Substitutions in a minibinder against a Conexibacter RimI-like enzyme

The starting design is an 81-residue minibinder modelled against a ribosomal protein S18 acetylase RimI-like enzyme from Conexibacter. All structures and outcomes here are computed, and none is measured.

Target, possibly one domain of the enzyme: MVGLAAGPPDSADRASPDEVSLALVDARLRARVIALAPHPFQRPWSGAPVDTLPPAERDPSQRPVAILLDGEPAGFLVLHGGVGAGRFVRPQGELLIRAFLVDASCQGRRIASRALAQLPAFVRRLDPTVTRLVLTVNVENEVALRTYDRAGFRDTGARYQRPGGGPQLVLELPI

Starting design: NNLLSPEERERTAKIYKQAFKEMVEYFKKFGAVDPDFDVDAYLKEKGIEGDPEAVMAAFEKQAKKIHEKLGDDYEDFFLMQ

Modelled complex:
């Protein structure tokens, strides 16, 4: 090996924490994803990965996704497609976002919005045939509606009546 | 039909009421809710304690008020599925 000259001094450090990224849940992430949880007041309608990850792992139509903050799990969602995603998506080209969660200790940092902003590119890398993301939201949840609107979701006009939870909008995001 | 039975409705309304109380108590610490706000009294006065859809709507209305006081950084608290 011909001697390589010593490199220059380290370039400016990338010490800019607070980076949100997405990754499929794998064996390396699993235990930390299982540990994510919402606040107690969120539990009645916000599933936790201890309950939502194992079914996704056993169902090929569900792709569990970790939301990472500086490489550490801070949130979770499931991309659900095909016939298993039922009434909300066509069998091909569309994915339902389910089980969307930011860990209680990480809330208040806009992690959900930043994850939604990265999701189209992530999905295109995962499956380039997907052209739409779909989600549902309670018609009275104006905070979530504004968040999804800023992420580019649009009302499809479809409605879903959730037993006990009231009417839901079905929103879509072309990607 | 996907309607809840009367028993399921009552149980669901109690669960939602408890979540509503916990949210209010949590955000009182942030100064985002009137310290005298009483969820039990509020729901009883409105006559909606046993109606899970109405309790959920009231929860979402209060969540909107909290968010308006705290700002969009706190949106993660309200993206419930």
């Amino acid at each position: 090996m011909v001697g390589l000259a010593a490199g220059p001094p380290d370039s400016a450090d990338r010490a800019s924490p607070d980076e949100v990224s997405l990754a499929l849940v794998d064996a390396r992430l699993r235990a930390r994803v299982i540990a994510l949880a919402p606040h107690p007041f969120q539990r009645p309608w916000s599933g936790a990965p201890v309950d939502t990850l194992p079914p996704a792992e056993r169902d090929p139509s569900q792709r569990p996704v970790a939301i990472l903050l500086d490489g550490e799990p801070a949130g979770f969602l499931v991309l659900h497609g095909g016939v298993g995603a039922g009434r909300f998506v066509r069998p091909q080209g569309e994915l339902l976002i389910r089980a969307f969660l930011v860990d209680a200790s990480c809330q208040g940092r806009r992690i959900a919005s930043r994850a939604l902003a990265q999701l189209p590119a992530f999905v295109r890398r995962l499956d380039p045939t997907v052209t739409r993301l779909v989600l549902t939201v309670n018609v009275e949840n104006e905070v979530a509606l504004r968040t999804y609107d800023r992420a580019g979701f649009r009302d499809t006009g479809a409605r879903y009546q959730r037993p006990g939870g009231g009417p839901q909008l079905v929103l879509e995001l072309p990607i | 039909n996907n309607l809840l039975s009367p028993e399921e409705r009552e149980r669901t309304a109690k669960i939602y009421k408890q979540a509503f109380k916990e949210m209010v108590e949590y955000f009182k610490k942030f100064g985002a809710v009137d310290p005298d706000f009483d969820v039990d009294a509020y729901l009883k006065e409105k006559g909606i304690e046993g109606d899970p859809e109405a309790v959920m709507a009231a929860f979402e209305k209060q969540a909107k008020k909290i968010h308006e006081k705290l700002g969009d950084d706190y949106e993660d608290f309200f993206l419930m599925q």

The binder's first helix lies over target Phe41, Pro44 and Trp45, and its third runs from target Gly164 past Trp45 to Glu140 through Arg146. Its tail, the loop from Asp72 onward, reaches between target Gln42, Gln107 through Ser113, and Arg150.

Each trial modifies the reference, meaning the best design so far, and is compared with it. Substituted residues are the binder's, and the partners they touch are the target's.

Trial 1. p.Glu53Arg/p.Asp72Phe/p.Phe77Tyr/p.Leu79Asn. Third-helix Glu53 lies against Gly164 and Gly166. In the tail, Asp72 pairs with Arg150, Phe77 touches His39 and Gln107, and Leu79 sits among Phe100, Ala112 and Tyr148. The set is predicted to be very harmful. No reliable pose emerges, so the cause is unclear, though polar asparagine may suit the leucine's nonpolar surroundings poorly.

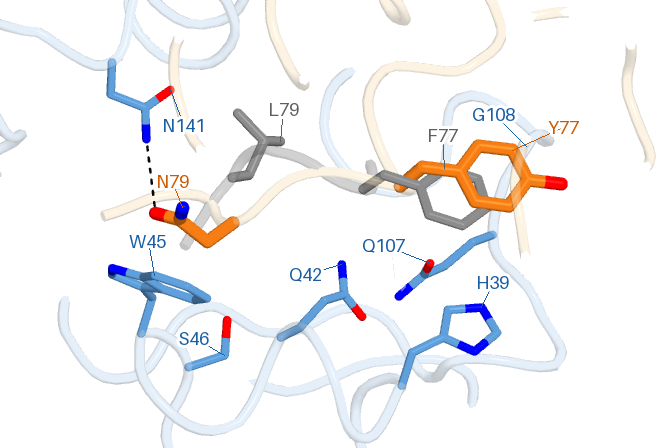
p.Phe77Tyr/p.Leu79Asn with target His39, Gln42 and Gln107, showing old side chains in gray, new ones in orange and target residues in blue. These views use one predicted model apiece and draw its polar contacts as dashes; the discussion ignores those that don't recur across predictions.

Trial 2. p.Glu53Arg/p.Phe78Val. Glu53 rests on the same glycines, while tail residue Phe78 covers Val143 and hydrogen-bonds through its backbone to Asn141. The prediction is of severe harm. Both replacements only graze the target, and binder Ala57 and Glu60 lose contact with Glu140 and Asn141, respectively. Valine may be too short to anchor the tail, but the arginine could also contribute.

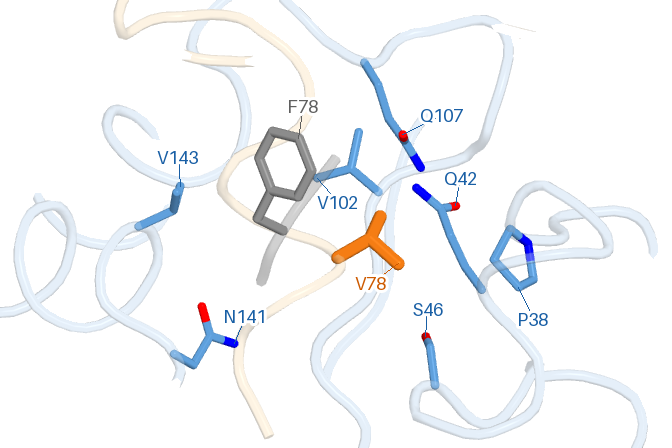
p.Phe78Val with target Gln42, Ser46, Asn141 and Val143.

Trial 3. p.Phe59Gly/p.Glu60Lys/p.Glu75Arg/p.Leu79Met. On the third helix, Phe59 meets Trp45, and Glu60 meets Glu140 and Asn141. Tail residue Glu75 bonds to Ser113, Thr147 and Arg150, and Leu79 occupies its nonpolar site. Together these changes are predicted to be highly harmful. The binder cannot be placed with confidence. Plausible causes include a helix-weakening glycine and a positive charge facing Arg150.

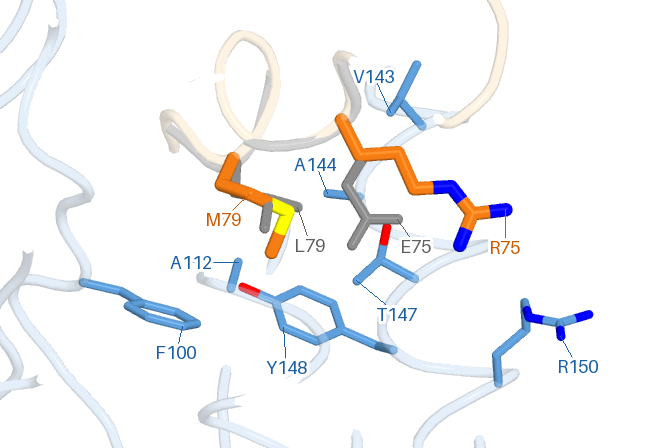
p.Glu75Arg/p.Leu79Met with target Phe100, Ala112, Thr147 and Arg150.

Trial 4. p.Ala19Met/p.Phe77Met. First-helix Ala19 nestles against Phe41, Pro44 and Trp45. Phe77 touches His39 and Gln107, with a backbone hydrogen bond to Gln42. This pair is predicted to be harmful. Both methionines keep the old partners, and Met77 adds Phe41, but binder Tyr16 leaves Pro44 and binder Asp76 loses its bond to the Arg110 backbone. Extra bulk at position 19 may displace its neighbours.

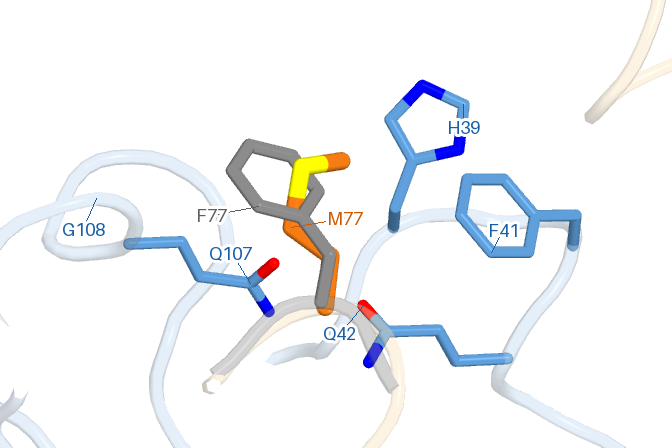
p.Phe77Met with target His39, Phe41, Gln42 and Gln107.

Trial 5. p.Asn2Tyr/p.His67Tyr/p.Leu79His/p.Met80Ile. Asn2, near the amino terminus, brushes Pro163. Third-helix His67 touches Val143 and hydrogen-bonds to Arg146. Leu79 contacts Phe100, Ala112 and Tyr148, and Met80 lies on Gln42 and Trp45. A harmful effect is predicted. Tyr67 lacks the hydrogen bond, His79 loses Tyr148 and Ile80 loses Trp45, and the new contacts around Leu101 apparently do not compensate.

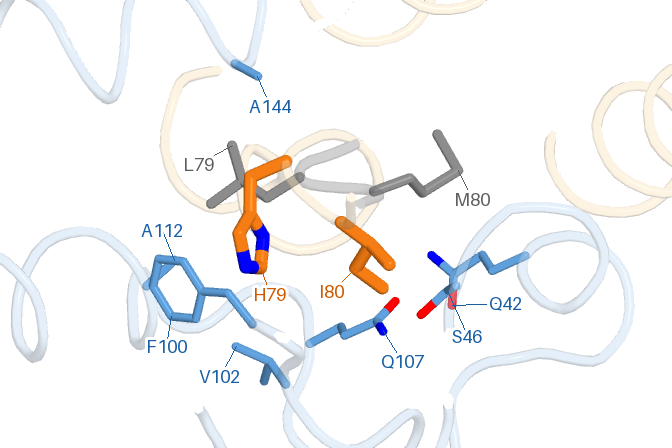
p.Leu79His/p.Met80Ile with target Gln42, Ser46, Phe100 and Ala112.

Trial 6. p.Phe77Tyr. This adds a hydroxyl to the tail ring beside His39 and Gln107. The substitution is predicted to be helpful, and the variant becomes the reference. Tyr77 meets Phe41 and Gln107 and keeps the backbone bond to Gln42, while binder Asp76 gains its own backbone bond to Gln42. A polar tip may suit this partly polar site and help seat the tail.

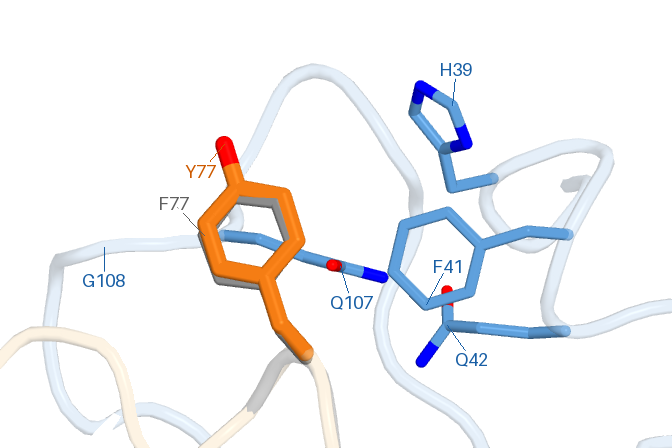
p.Phe77Tyr with target His39, Phe41, Gln42 and Gln107.

Trial 7. p.Met23Ser/p.Phe27Tyr/p.Tyr77Arg/p.Met80Ala. Met23 and Phe27 in the first helix and Tyr77 in the tail all contact Phe41, while Met80 covers Gln42 and Trp45. The combination is predicted to be severely harmful. It yields no dependable pose. Stripping nonpolar cover from the aromatic patch is a likely reason, although no single substitution can be blamed.

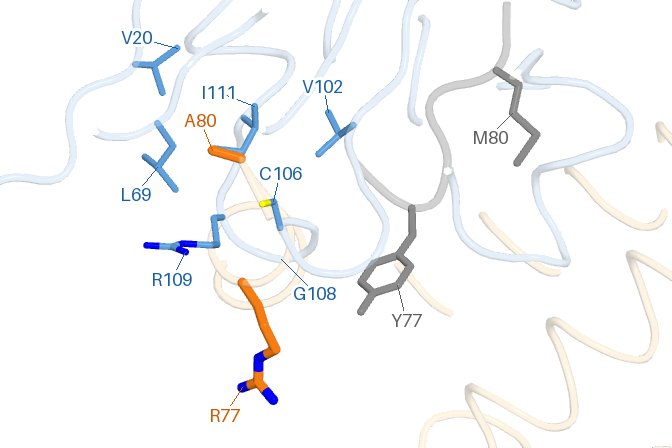
p.Tyr77Arg/p.Met80Ala, laid onto the reference pose, with target Val102, Gly108, Arg109 and Ile111.

Trial 8. p.Ile15Met/p.Glu60Lys/p.Asp73Glu/p.Met80Ala. First-helix Ile15 touches Pro44, Glu60 touches Glu140 and Asn141, tail residue Asp73 shares a backbone hydrogen bond with Arg109, and Met80 rests on Gln42 and Trp45. These changes are predicted to be harmful. Met15 has no stable partner, Lys60 and Ala80 make only glancing contact, and Glu73 trades the backbone bond for contact with Arg110. Binder Tyr16 also leaves Trp45, suggesting a generally looser fit.

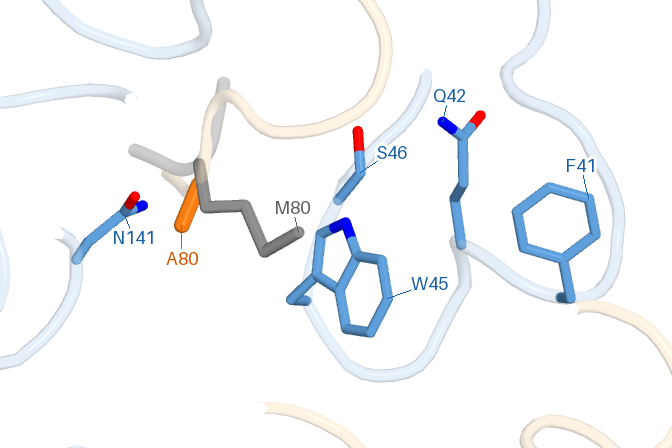
p.Met80Ala with target Gln42, Trp45 and Asn141.

Trial 9. p.Glu68Asp/p.Gln81Asn. Third-helix Glu68 has no lasting partner, and terminal Gln81 lightly touches residues including Trp45, Phe100 and Thr136. Shortening both is predicted to be harmless, with no clear gain, and the reference stands. Asp68 forms a salt bridge with Arg146, but binder Asp72 loses one there and binder Lys64 loses its bridge to Glu142. These exchanges may roughly cancel.

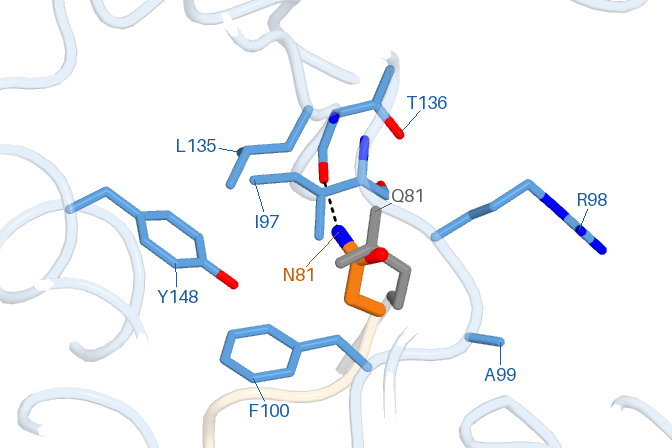
p.Gln81Asn with target Ile97, Ala99, Phe100 and Thr136.

Trial 10. p.Asp73Glu/p.Glu75Asp/p.Leu79Tyr/p.Met80Ile. All are in the tail, where Asp73 bonds to Arg109 and Glu75 to Arg110, Ser113, Thr147 and Arg150. Leu79 touches Phe100, Ala112 and Tyr148, and Met80 touches Gln42 and Trp45. The result is predicted to be very harmful. The pose is uncertain, leaving no contacts to interpret. Aspartate may fall short of Glu75's partners, or tyrosine may crowd the leucine site.

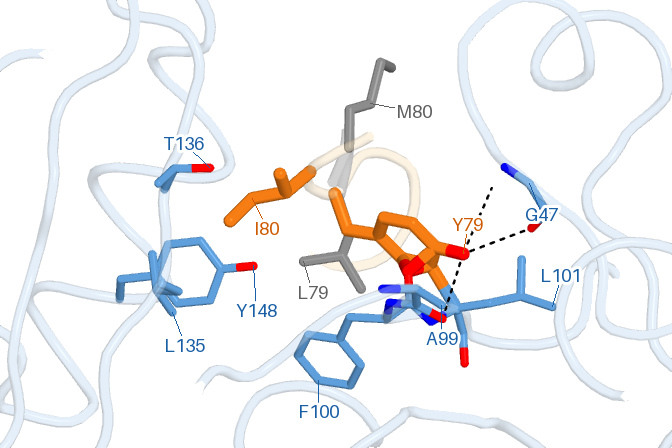
p.Leu79Tyr/p.Met80Ile with target Phe100, Leu101 and Tyr148.

Trial 11. p.Glu60Phe/p.Gln81Asn. Glu60 lies against Glu140 and Asn141, and Gln81 makes only light contacts. The pair is predicted to be helpful and is carried forward. Phe60 keeps both partners and adds Asn138, binder Met80 gains a backbone bond to Asn141, and Asn81 remains loosely engaged. A ring offers broad packing and removes a negative charge beside Glu140, which may explain the gain, though its effect is not isolated.

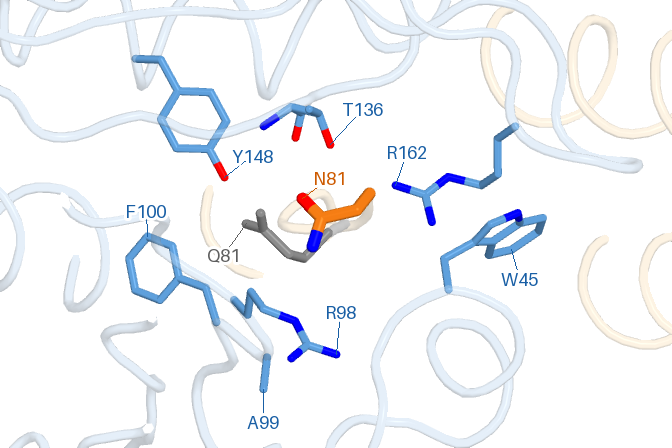
p.Gln81Asn with target Trp45, Thr136, Tyr148 and Arg162.

Trial 12. p.Tyr77Glu. In the present reference, Tyr77 touches His39, Phe41 and Gln107. Its replacement is predicted to be harmless, with little difference either way, and is not adopted. Glu77 loses His39 and Phe41 but keeps Gln107 and the Gln42 backbone bond, and it hydrogen-bonds to the Gly108 backbone. Polar bonding can apparently stand in for ring packing here.

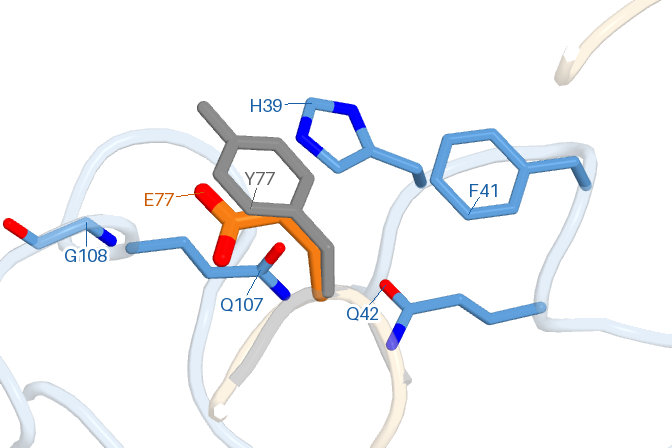
p.Tyr77Glu with target Phe41, Gln42, Gln107 and Gly108.

Trial 13. p.Lys64His. Third-helix Lys64 lies against Glu142 and forms a salt bridge with it. The prediction is of a harmless, essentially neutral change, so lysine stays. His64 hydrogen-bonds to Glu142 and also touches Val143, suggesting that other contacts can replace the charge pair.

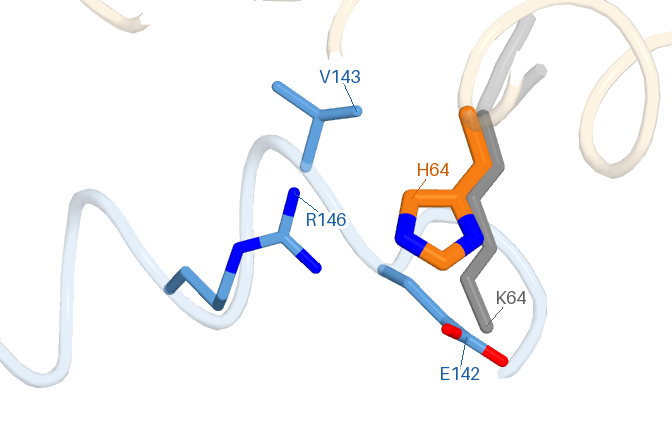
p.Lys64His with target Glu142, Val143 and Arg146.

Trial 14. p.Phe60Glu/p.Tyr77Phe. Phe60 covers Asn138, Glu140 and Asn141, and Tyr77 meets His39, Phe41 and Gln107. Restoring both starting residues is predicted to be strongly harmful. Contacts with Asn138 and Phe41 disappear from these positions, and binder Asp76 loses Gln42 and Ile111. Asn81 is still present, so it seems unable to sustain the earlier gains alone.

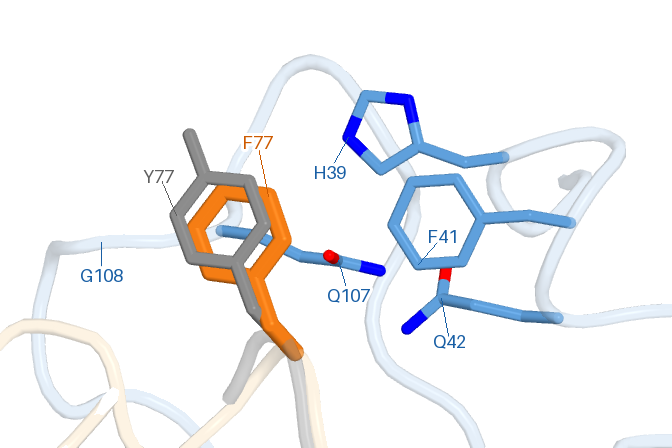
p.Tyr77Phe with target His39, Phe41, Gln42 and Gln107.

Trial 15. p.Ala19Glu/p.Glu22Trp/p.Phe60Tyr/p.Met80Leu. Ala19 faces Phe41, Pro44 and Trp45, and first-helix Glu22 touches Phe41. Phe60 lies on Asn138, Glu140 and Asn141, while Met80 contacts Gln42, Trp45 and Asn141. The set is predicted to be harmful. Trp22 adds Pro40 and Tyr60 keeps the old partners, but Glu19 loses Pro44 and Trp45, and Leu80 retains only Gln42. A larger, charged residue at 19 may lift the helix off this nonpolar patch.

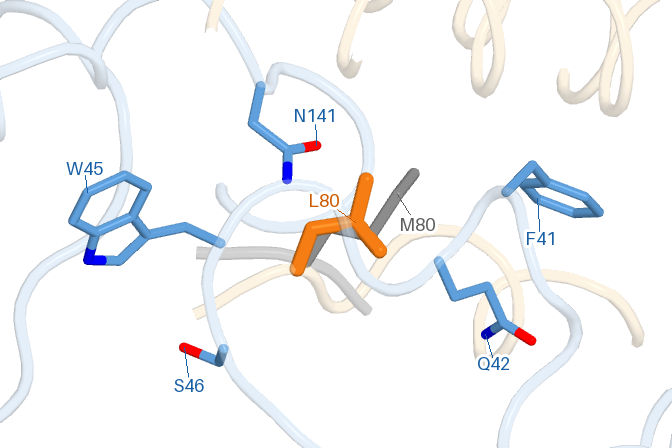
p.Met80Leu with target Gln42, Trp45 and Asn141.

Trial 16. p.Asp76Phe. Tail residue Asp76 sits against Val102 and Gln107 and hydrogen-bonds to the backbone of Arg110, Ile111 and Ala112, at the start of a target helix. This substitution is predicted to be harmful. The pose shifts, Phe76 touches only Val143, and binder Glu75 loses Thr147. The likely reason is that a ring cannot accept hydrogen bonds from backbone amides as a carboxylate does.

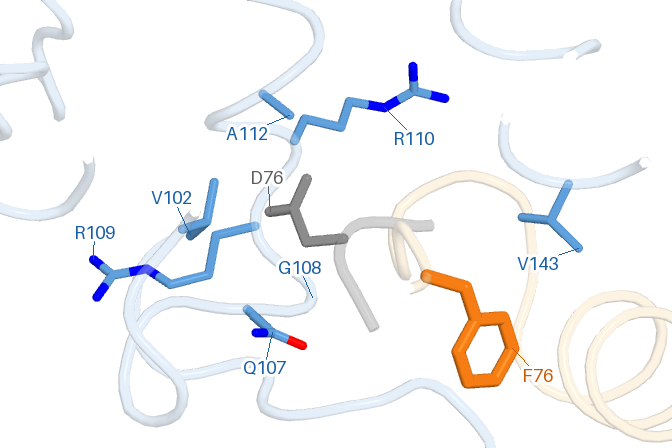
p.Asp76Phe with target Val102, Arg110, Ala112 and Val143.

Trial 17. p.Met56Ala/p.Lys64Leu/p.Glu68Asp/p.Tyr77Trp. Along the third helix, Met56 touches Trp45, Asn138 and Gly165, Lys64 pairs with Glu142, and Glu68 has no steady partner. Tyr77 meets His39, Phe41 and Gln107. The combination is predicted to be helpful and becomes the reference. Ala56 retains only Trp45, Leu64 lies on Glu142 and Val143, and Asp68 pairs with Arg146. Trp77 adds packing on Gln42 and Ala104 and a backbone bond to Gln107. Its larger ring may fill the site better, but the credit cannot be divided.

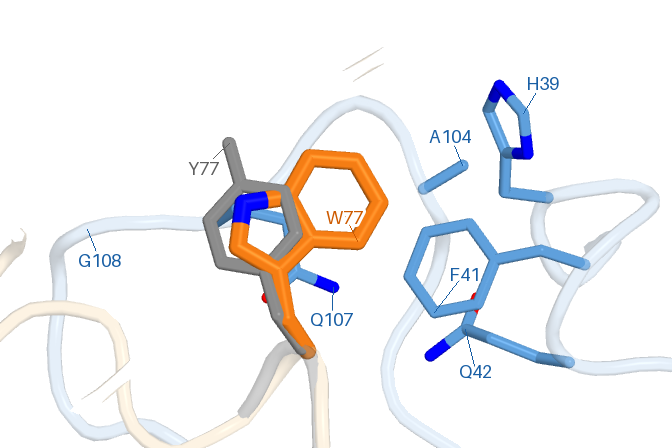
p.Tyr77Trp with target His39, Phe41, Gln42, Ala104 and Gln107.

Trial 18. p.Asp76Val. Asp76 now touches Val102 and Arg110 and bonds to the backbone of Ile111 and Ala112. Harm is the predicted result. Val76 merely skims Phe41, Gln42 and Gln107, and binder Glu75 loses its bond to Thr147. Since both small and large nonpolar residues fare worse, the missing carboxylate probably matters more than size.

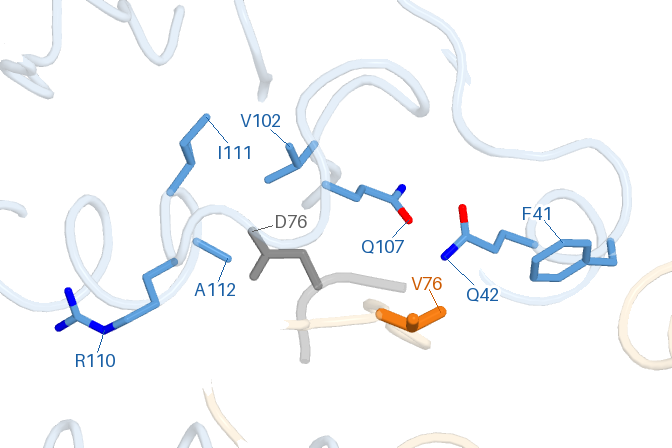
p.Asp76Val with target Val102, Arg110, Ile111 and Ala112.

The best design is that of trial 17, carrying p.Met56Ala/p.Glu60Phe/p.Lys64Leu/p.Glu68Asp/p.Phe77Trp/p.Gln81Asn relative to the start. It is predicted to be a large improvement, with a confidently modelled interface.

Final design: NNLLSPEERERTAKIYKQAFKEMVEYFKKFGAVDPDFDVDAYLKEKGIEGDPEAVAAAFFKQALKIHDKLGDDYEDWFLMN

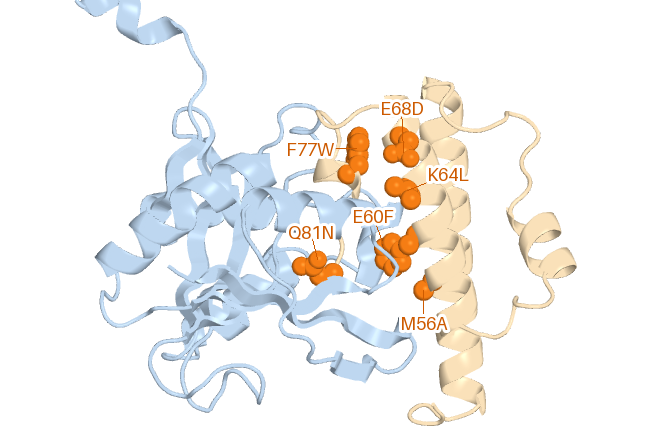
The whole final complex, with the target in pale blue, the binder in pale orange and side chains that differ from the start as orange spheres.

The predictions favor a binder whose tail is anchored by acidic and nonpolar side chains. The clearest preference is for Asp76, bonded to the target backbone at Ile111 and Ala112. Position 77 does well with tyrosine or, in combination, tryptophan near target Phe41 and Gln107, and it tolerates glutamate. The predictions also favor keeping Glu75 toward target Arg150, Phe78 on Val143, Leu79 among Phe100, Ala112 and Tyr148, and Met80 on Trp45, although these were only changed alongside other residues.

On the helices, the favored designs cover target Phe41, Pro44 and Trp45 with nonpolar residues, including a small Ala19, and place Phe60 against target Asn138 through Asn141. Position 64 needs no positive charge, and Asp68 can pair with target Arg146. The predictions argue against nonpolar residues at 76 and, less directly, against bulk at 19, charge at 60, charge reversal at 75 and reduced cover over the target's aromatic patch.